Scientist: The target is a nucleotidyltransferase domain-containing protein from Clostridium: MFESFENVYLFGSIINEKRTPNDIDLLLIYKDFSSRLLIDLDKISTIFDQLYGFSFDLTVLSEHEEEESSFIIRLNSNYLKLK

The starting antibody Fv is: VH: EVQLVQSGAEVKKPGASVKVSCKASGYAPEDYIFYWVRQAPGQGLEWIGEIFNGDGATNFNEKFKSRATLTVDTSTSTAYLELSSLRSEDTAVYYCARFDLENYWGQGTLVTVSS VL: DIQMTQSPSSLSASVGDRVTITCKASQNIYDYLAWFQQKPGKAPKGLIYSASTLQSGVPSRFSGSGSGTDFTLTISSLQPEDFATYYCQQYHSSTSTFGQGTKVEIK

In silico complex, binder last:
Amino acid sequence: MFESFENVYLFGSIINEKRTPNDIDLLLIYKDFSSRLLIDLDKISTIFDQLYGFSFDLTVLSEHEEEESSFIIRLNSNYLKLK
Amino acid sequence: EVQLVQSGAEVKKPGASVKVSCKASGYAPEDYIFYWVRQAPGQGLEWIGEIFNGDGATNFNEKFKSRATLTVDTSTSTAYLELSSLRSEDTAVYYCARFDLENYWGQGTLVTVSS
Amino acid sequence: DIQMTQSPSSLSASVGDRVTITCKASQNIYDYLAWFQQKPGKAPKGLIYSASTLQSGVPSRFSGSGSGTDFTLTISSLQPEDFATYYCQQYHSSTSTFGQGTKVEIK
Repeated sequence: MFESFENVYLFGSIINEKRTPNDIDLLLIYKDFSSRLLIDLDKISTIFDQLYGFSFDLTVLSEHEEEESSFIIRLNSNYLKLK
Repeated sequence: EVQLVQSGAEVKKPGASVKVSCKASGYAPEDYIFYWVRQAPGQGLEWIGEIFNGDGATNFNEKFKSRATLTVDTSTSTAYLELSSLRSEDTAVYYCARFDLENYWGQGTLVTVSS
Repeated sequence: DIQMTQSPSSLSASVGDRVTITCKASQNIYDYLAWFQQKPGKAPKGLIYSASTLQSGVPSRFSGSGSGTDFTLTISSLQPEDFATYYCQQYHSSTSTFGQGTKVEIK
């Protein structure tokens, strides 16, 4: 399911136990775009919709895009690394 | 209905270049890949390469990497294959295909390379 | 490159027969495998992606199975329109490859 991704992070309101989350935010970081990546994204969306009952918000970045945006640094350690 | 329509047949001399177009119509998701496959007479399918519609990233069969260029125009949903330094063994039907979980194929473009 | 080997190279069958075609990868490709049908003079047509997921509009007599290195396409009851050449394709690596094809002919 996460085979195409180098790293996977859970972030957003679900990490703050004092809030009721509206969405579950995932950060998915890949190295090379591929047909495999499209399949894995579909699997992730389908499984999470079926099993958890929450809306999922997927942020998909290449390693280069993450470096340019400093996305992980801007989370200020408010995340859980799943992969 | 998703349809991929390719440009017409080409006759080229050795050393020339050819550019084949592939226009997709119908439903298209946000992310998809165009890929190109050729089939020489009486032979199987040979994968040439692919291009992502988003950022234009490409992957190539090493055999073609130095001679093939893939581009995509997202505003017209049209992909292009350009193959340079043609030889007689490049004579084949060239197919475009679009992958968006399902696979959709163009009708093919016969490229004949002869002196 | 990942080599894809199909078996058999050709077969003869009658309408109504159960047909099984295999595809073997030279290394683990998980389930990143597609099956295609090609009739003479026509473009290939997608049948299956992710080893076992049937494309929209493909008859339910077609099914795919397998993971890792060994994959199977099954036609449960062969119809006249199913006489064609079938190809498998791996898209696990950035360099995709096809099997050599399996021709299904009328007996």

Where is the site?

Colleague: Numbering each chain sequentially, it spans target loop residues F33 and S34, helical residues S35 to I39, L41, D42 and E65, and strand residues Y30, L58 and V60 to S62. None of these binders has been made or tested; structures and outcomes alike are computed.

Scientist: What do light-chain S50→F in CDR-L2 and H92→Q in CDR-L3 do?

Colleague: This candidate comes out behind the start in the prediction. Neither can be placed reliably on the target, so contacts offer no explanation.

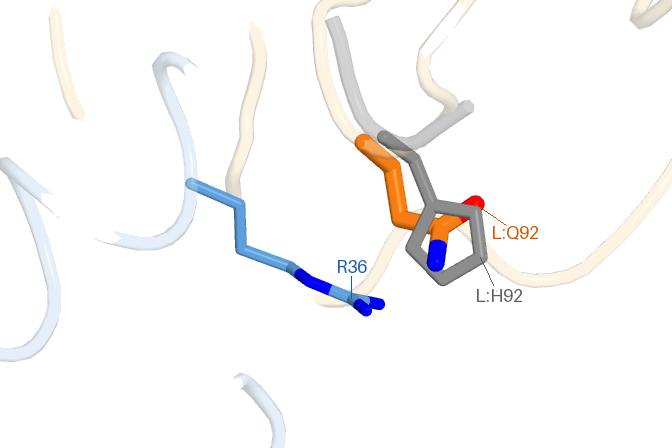
Light-chain H92→Q near target R36, with the old side chain gray, the new one orange and the target blue. Throughout, dashed lines are the polar contacts of just the one model drawn; the discussion ignores those that don't recur across predictions.

Scientist: And heavy-chain Y32→D, in CDR-H1?

Colleague: It is a poorer predicted binder, again with a placement too uncertain to interpret. The start remains the running best.

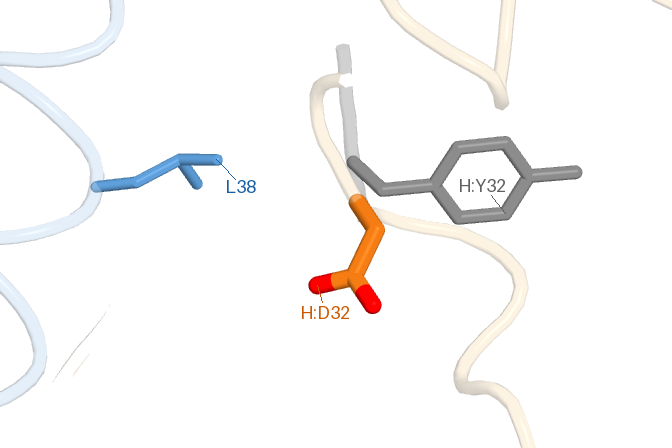
Heavy-chain Y32→D with target L38.

Scientist: What about heavy-chain D31→W in CDR-H1 with G54→Q in CDR-H2?

Colleague: The pair is predicted to stabilize the complex greatly and becomes the running best. The tryptophan rests against target L41, L58 and V60, while the glutamine hydrogen-bonds to the V60 backbone. Covering a hydrophobic patch and satisfying a nearby backbone group plausibly anchors the antibody, though the credit cannot be divided.

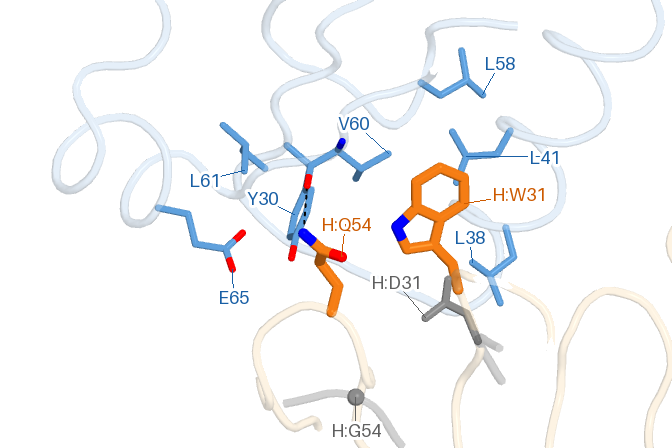
Heavy-chain D31→W and G54→Q with target L41, L58, V60 and E65.

Scientist: From there, heavy-chain A28→S and W31→Y?

Colleague: The prediction is about level, so neither is kept. Tyrosine still reaches target L41 and V60, though not L58, suggesting another aromatic can serve. Heavy-chain position 28 makes no lasting contact, and light-chain Y91 gains a backbone hydrogen bond to target S34.

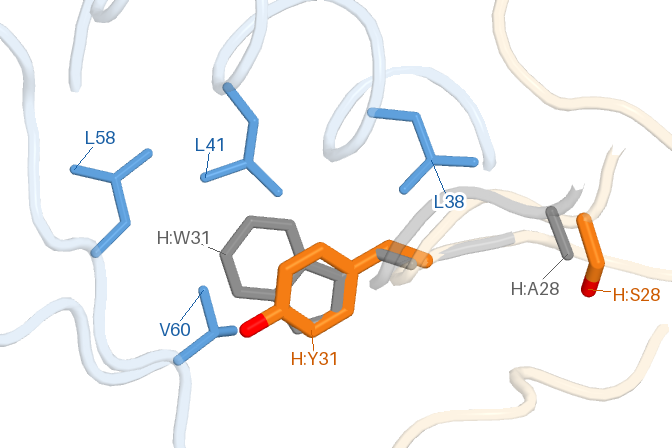
Heavy-chain W31→Y and A28→S with target L41, L58 and V60.

Scientist: How about heavy-chain N59→L in CDR-H2 with light-chain S94→R in CDR-L3?

Colleague: They are predicted to destabilize the complex. Arginine gains a salt bridge to target D32, but leucine cannot reproduce asparagine's hydrogen bond to the target F33 backbone and only grazes that residue. Heavy-chain Q54 also loses its bond to target V60. These losses may outweigh the new charge pair.

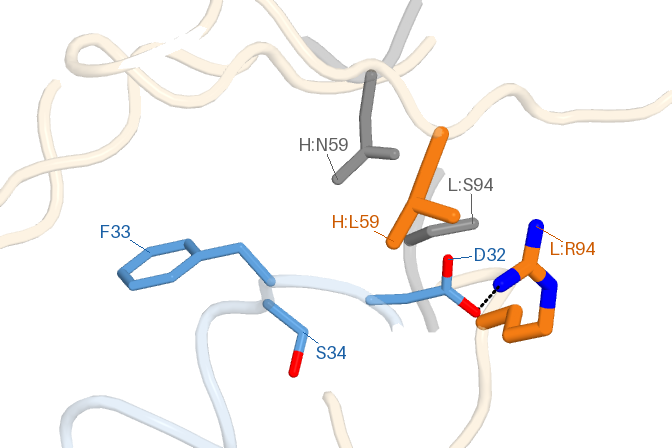
Heavy-chain N59→L and light-chain S94→R with target D32, F33 and S34.

Scientist: And light-chain H92→Y?

Colleague: Predicted binding hardly moves, and the running best stands. Tyrosine keeps the backbone hydrogen bond to target R36, leans against that residue and adds a backbone bond to target S34, without evident benefit.

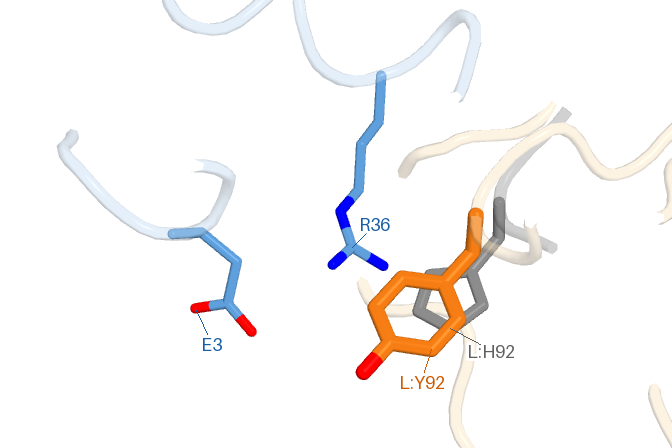
Light-chain H92→Y with target E3 and R36.

Scientist: What happens with light-chain Y32→D, in CDR-L1?

Colleague: It comes out ahead in the prediction and is carried forward. Tyrosine lies against target R36 and I39 and hydrogen-bonds to D40; aspartate instead forms a salt bridge with R36. Pairing that positive charge seems worth more than the contacts surrendered, including heavy-chain ones with target S35 and L38.

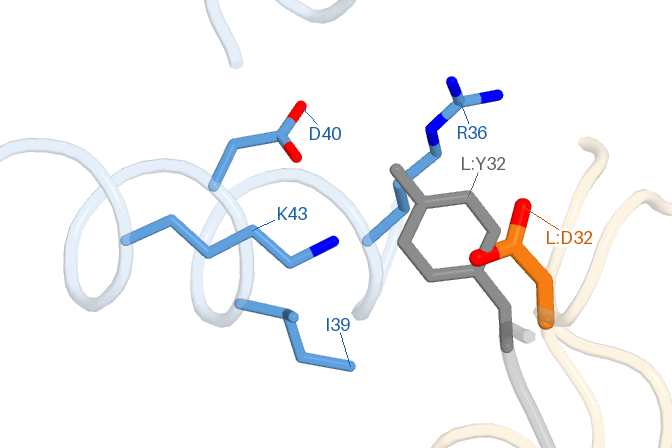
Light-chain Y32→D with target R36, I39 and D40.

Scientist: On that background, light-chain S94→F?

Colleague: It ties in the prediction and is not kept. Serine's hydrogen bond to the target F33 backbone gives way to ring contacts with target D32, F33 and S34, apparently an even trade.

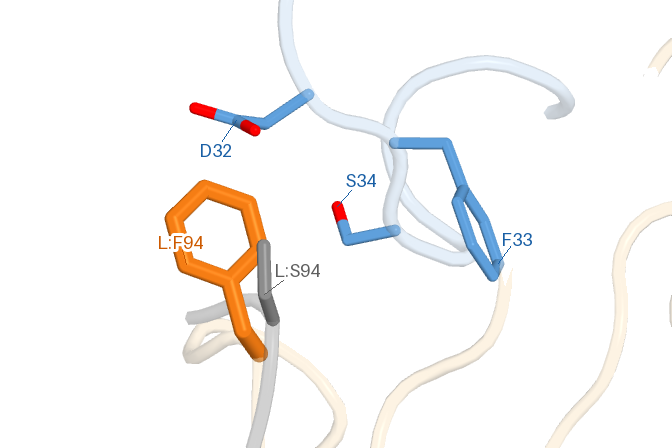
Light-chain S94→F with target D32, F33 and S34.

Scientist: What of light-chain Y91→H and S93→R, both in CDR-L3?

Colleague: This candidate is a better predicted binder and the new running best. Histidine retains only target S35 from tyrosine's contacts with S34, S35, R36 and I39, and arginine merely brushes the target loop. Heavy-chain L101 regains target L38, while heavy-chain Q54 and D55 settle against target Y30. The gain may be indirect, and neither mutation is isolated.

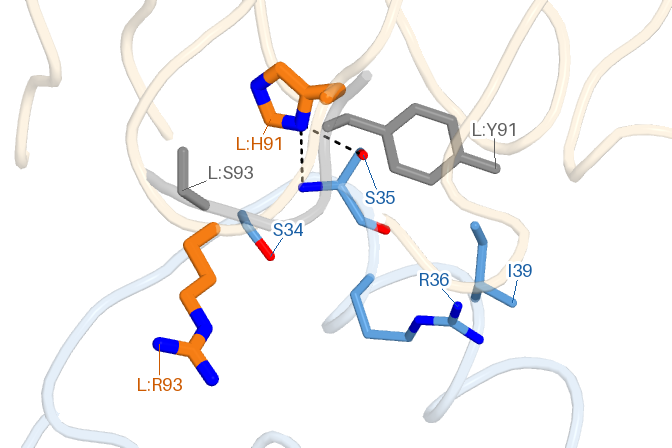
Light-chain Y91→H and S93→R with target S34, S35, R36 and I39.

Scientist: And heavy-chain L101→K, in CDR-H3?

Colleague: That is predicted to destabilize the complex. Leucine touches target L38, I39 and D42. Lysine forms a salt bridge with D42 but abandons the two hydrophobic residues, suggesting that covering this helix face matters more than pairing its charge.

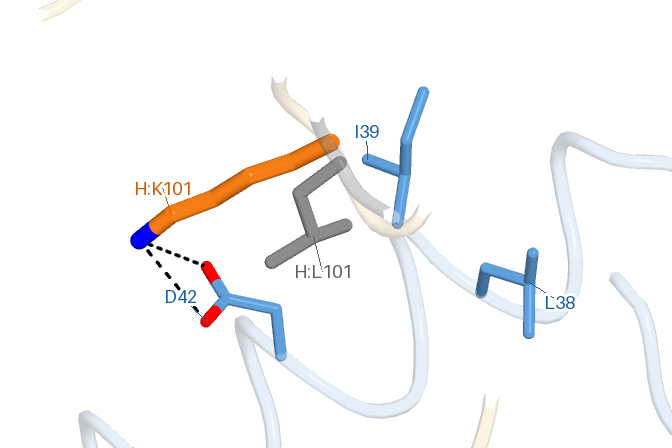
Heavy-chain L101→K with target L38, I39 and D42.

Scientist: How do heavy-chain A28→T and light-chain Y30→D fare?

Colleague: They leave predicted binding about unchanged and are set aside. The threonine has no stable partner, and the CDR-L1 aspartate only skims target R36, without a salt bridge.

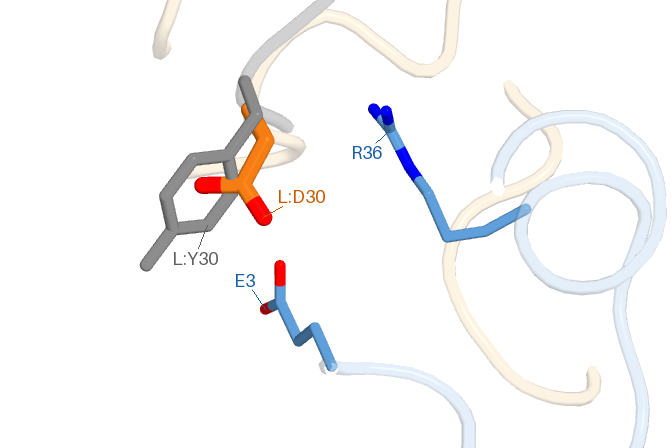
Light-chain Y30→D with target E3 and R36.

Scientist: Suppose heavy-chain L101→K comes with light-chain H92→Y?

Colleague: The combination falls behind in the prediction. Lysine again exchanges target L38 and I39 for the D42 salt bridge, and the tyrosine makes no lasting contact that might compensate.

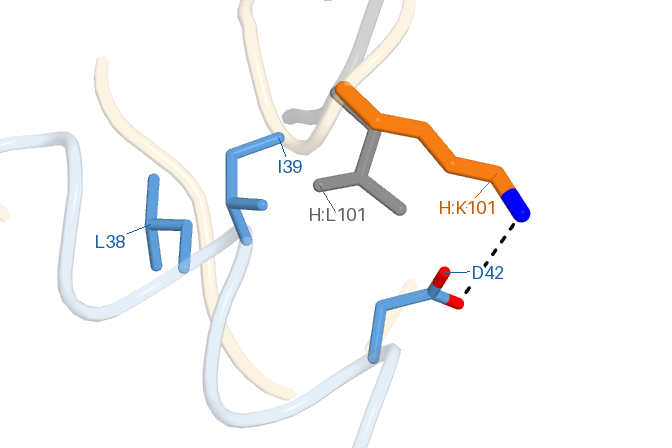
Heavy-chain L101→K beside target L38, I39 and D42.

Scientist: And light-chain Y30→D with S52→D in CDR-L2?

Colleague: It is an equivalent predicted binder, so the running best stays. Neither position engages the target steadily before or after, although light-chain Y49 picks up target I39.

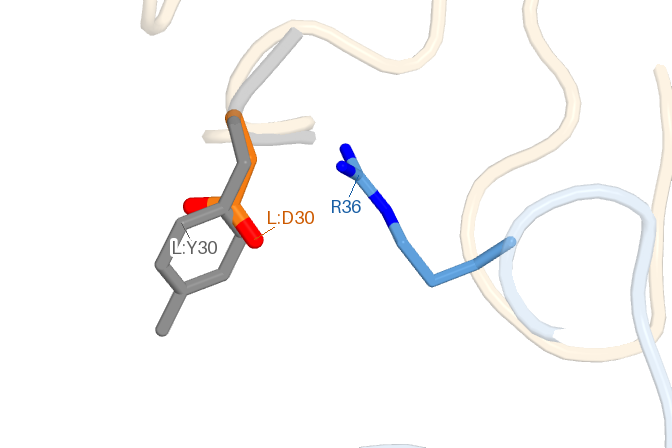
Light-chain Y30→D with target R36.

Scientist: What about heavy-chain Q54→L with light-chain S50→T?

Colleague: That makes a poorer predicted binder. Glutamine touches target Y30 and hydrogen-bonds to E65 and the V60 backbone, whereas leucine offers only nonpolar contact with V60. Threonine sits more snugly against target I39. The lost hydrogen bonds are a likely cause, though the mutations are not separated.

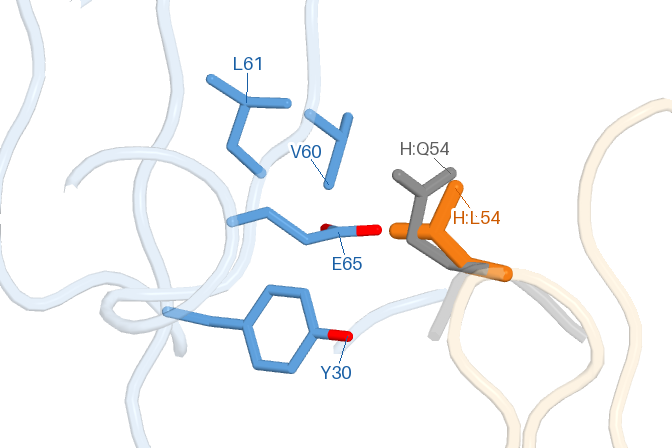
Heavy-chain Q54→L with target Y30, V60 and E65.

Scientist: And heavy-chain I33→P in CDR-H1 with F52→I in CDR-H2?

Colleague: This candidate comes out far behind in the prediction and no longer has a dependable placement. In the running best, both residues meet target F33 and L38, and the phenylalanine also reaches target Y30 and L37. Removing the ring could hollow out this cluster, and proline could distort the loop.

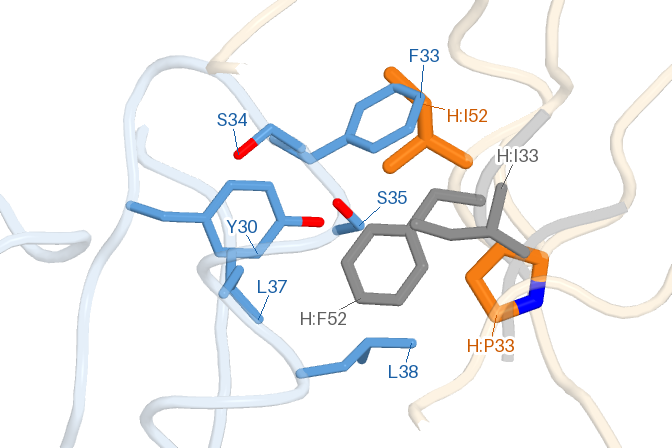
Heavy-chain F52→I and I33→P laid onto the earlier design's pose, with target Y30, F33, L37 and L38.

Scientist: What do heavy-chain F52→G and light-chain S50→M do?

Colleague: They are predicted to destabilize the complex severely. Glycine leaves only a glancing contact with target F33, while methionine lies against target I39. Both candidates lacking the phenylalanine suggest its ring is important, although each carries a second mutation.

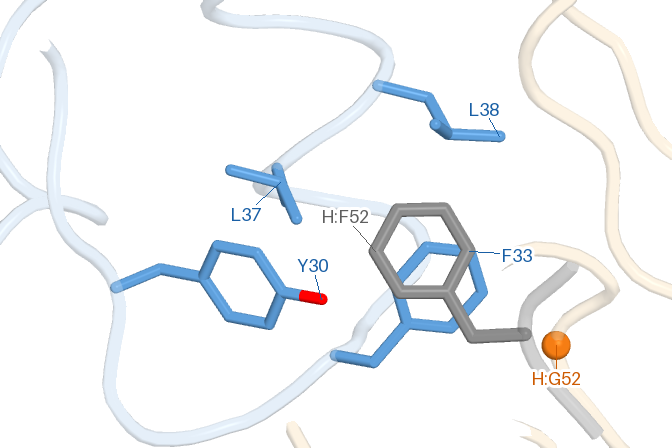
Heavy-chain F52→G with target Y30, F33, L37 and L38.

Scientist: And light-chain D32→Y with H91→Y?

Colleague: Restoring these tyrosines gives a far poorer predicted binder. Contacts with target I39 and D40 return, but light-chain position 32 loses its salt bridge to target R36. Heavy-chain F52 also loses target L38, and heavy-chain Q54 loses target Y30 and E65. The bulkier rings may shift how the whole antibody sits.

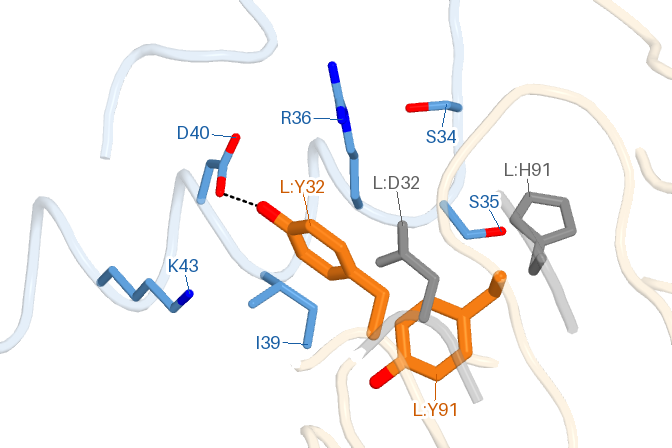
Light-chain D32→Y and H91→Y with target S35, R36, I39 and D40.

Scientist: Which design is best overall?

Colleague: The one carrying heavy-chain D31→W and G54→Q with light-chain Y32→D, Y91→H and S93→R. It is a far better predicted binder than the start, with moderate confidence in its modelled interface: VH: EVQLVQSGAEVKKPGASVKVSCKASGYAPEWYIFYWVRQAPGQGLEWIGEIFNQDGATNFNEKFKSRATLTVDTSTSTAYLELSSLRSEDTAVYYCARFDLENYWGQGTLVTVSS VL: DIQMTQSPSSLSASVGDRVTITCKASQNIYDDLAWFQQKPGKAPKGLIYSASTLQSGVPSRFSGSGSGTDFTLTISSLQPEDFATYYCQQHHRSTSTFGQGTKVEIK

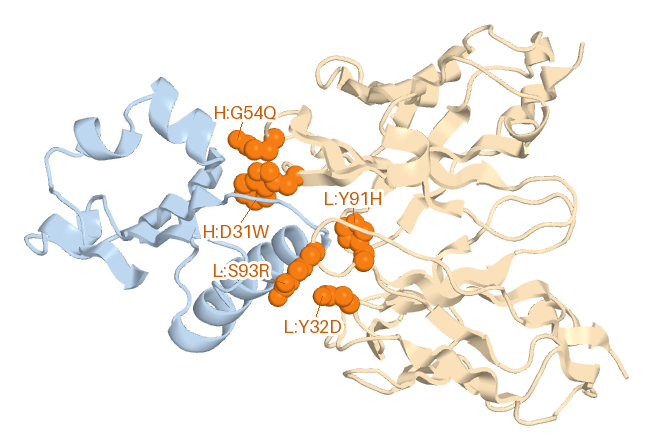
The final complex, with the target pale blue, the binder pale orange and side chains differing from the start as orange spheres.

Scientist: So what does this target want from a binder?

Colleague: The predictions favor a hydrophobic core supplied by the heavy chain. That means an aromatic at position 31 against target L41 and V60, heavy-chain I33 and F52 around target F33 and L38, and heavy-chain F99 and L101 over target L38 and I39.

Around that core, they favor amides at heavy-chain 54 and 59 to bond with the target backbone, and aspartate at light-chain 32, joining light-chain D31 opposite target R36. Light-chain H91, which touches target S35, is favored in combination with light-chain R93.

They argue against shrinking heavy-chain F52, replacing those amides with leucine, putting lysine at heavy-chain 101 or restoring both light-chain tyrosines. An extra salt bridge is no guarantee of better predicted binding when it costs hydrophobic cover or backbone hydrogen bonds.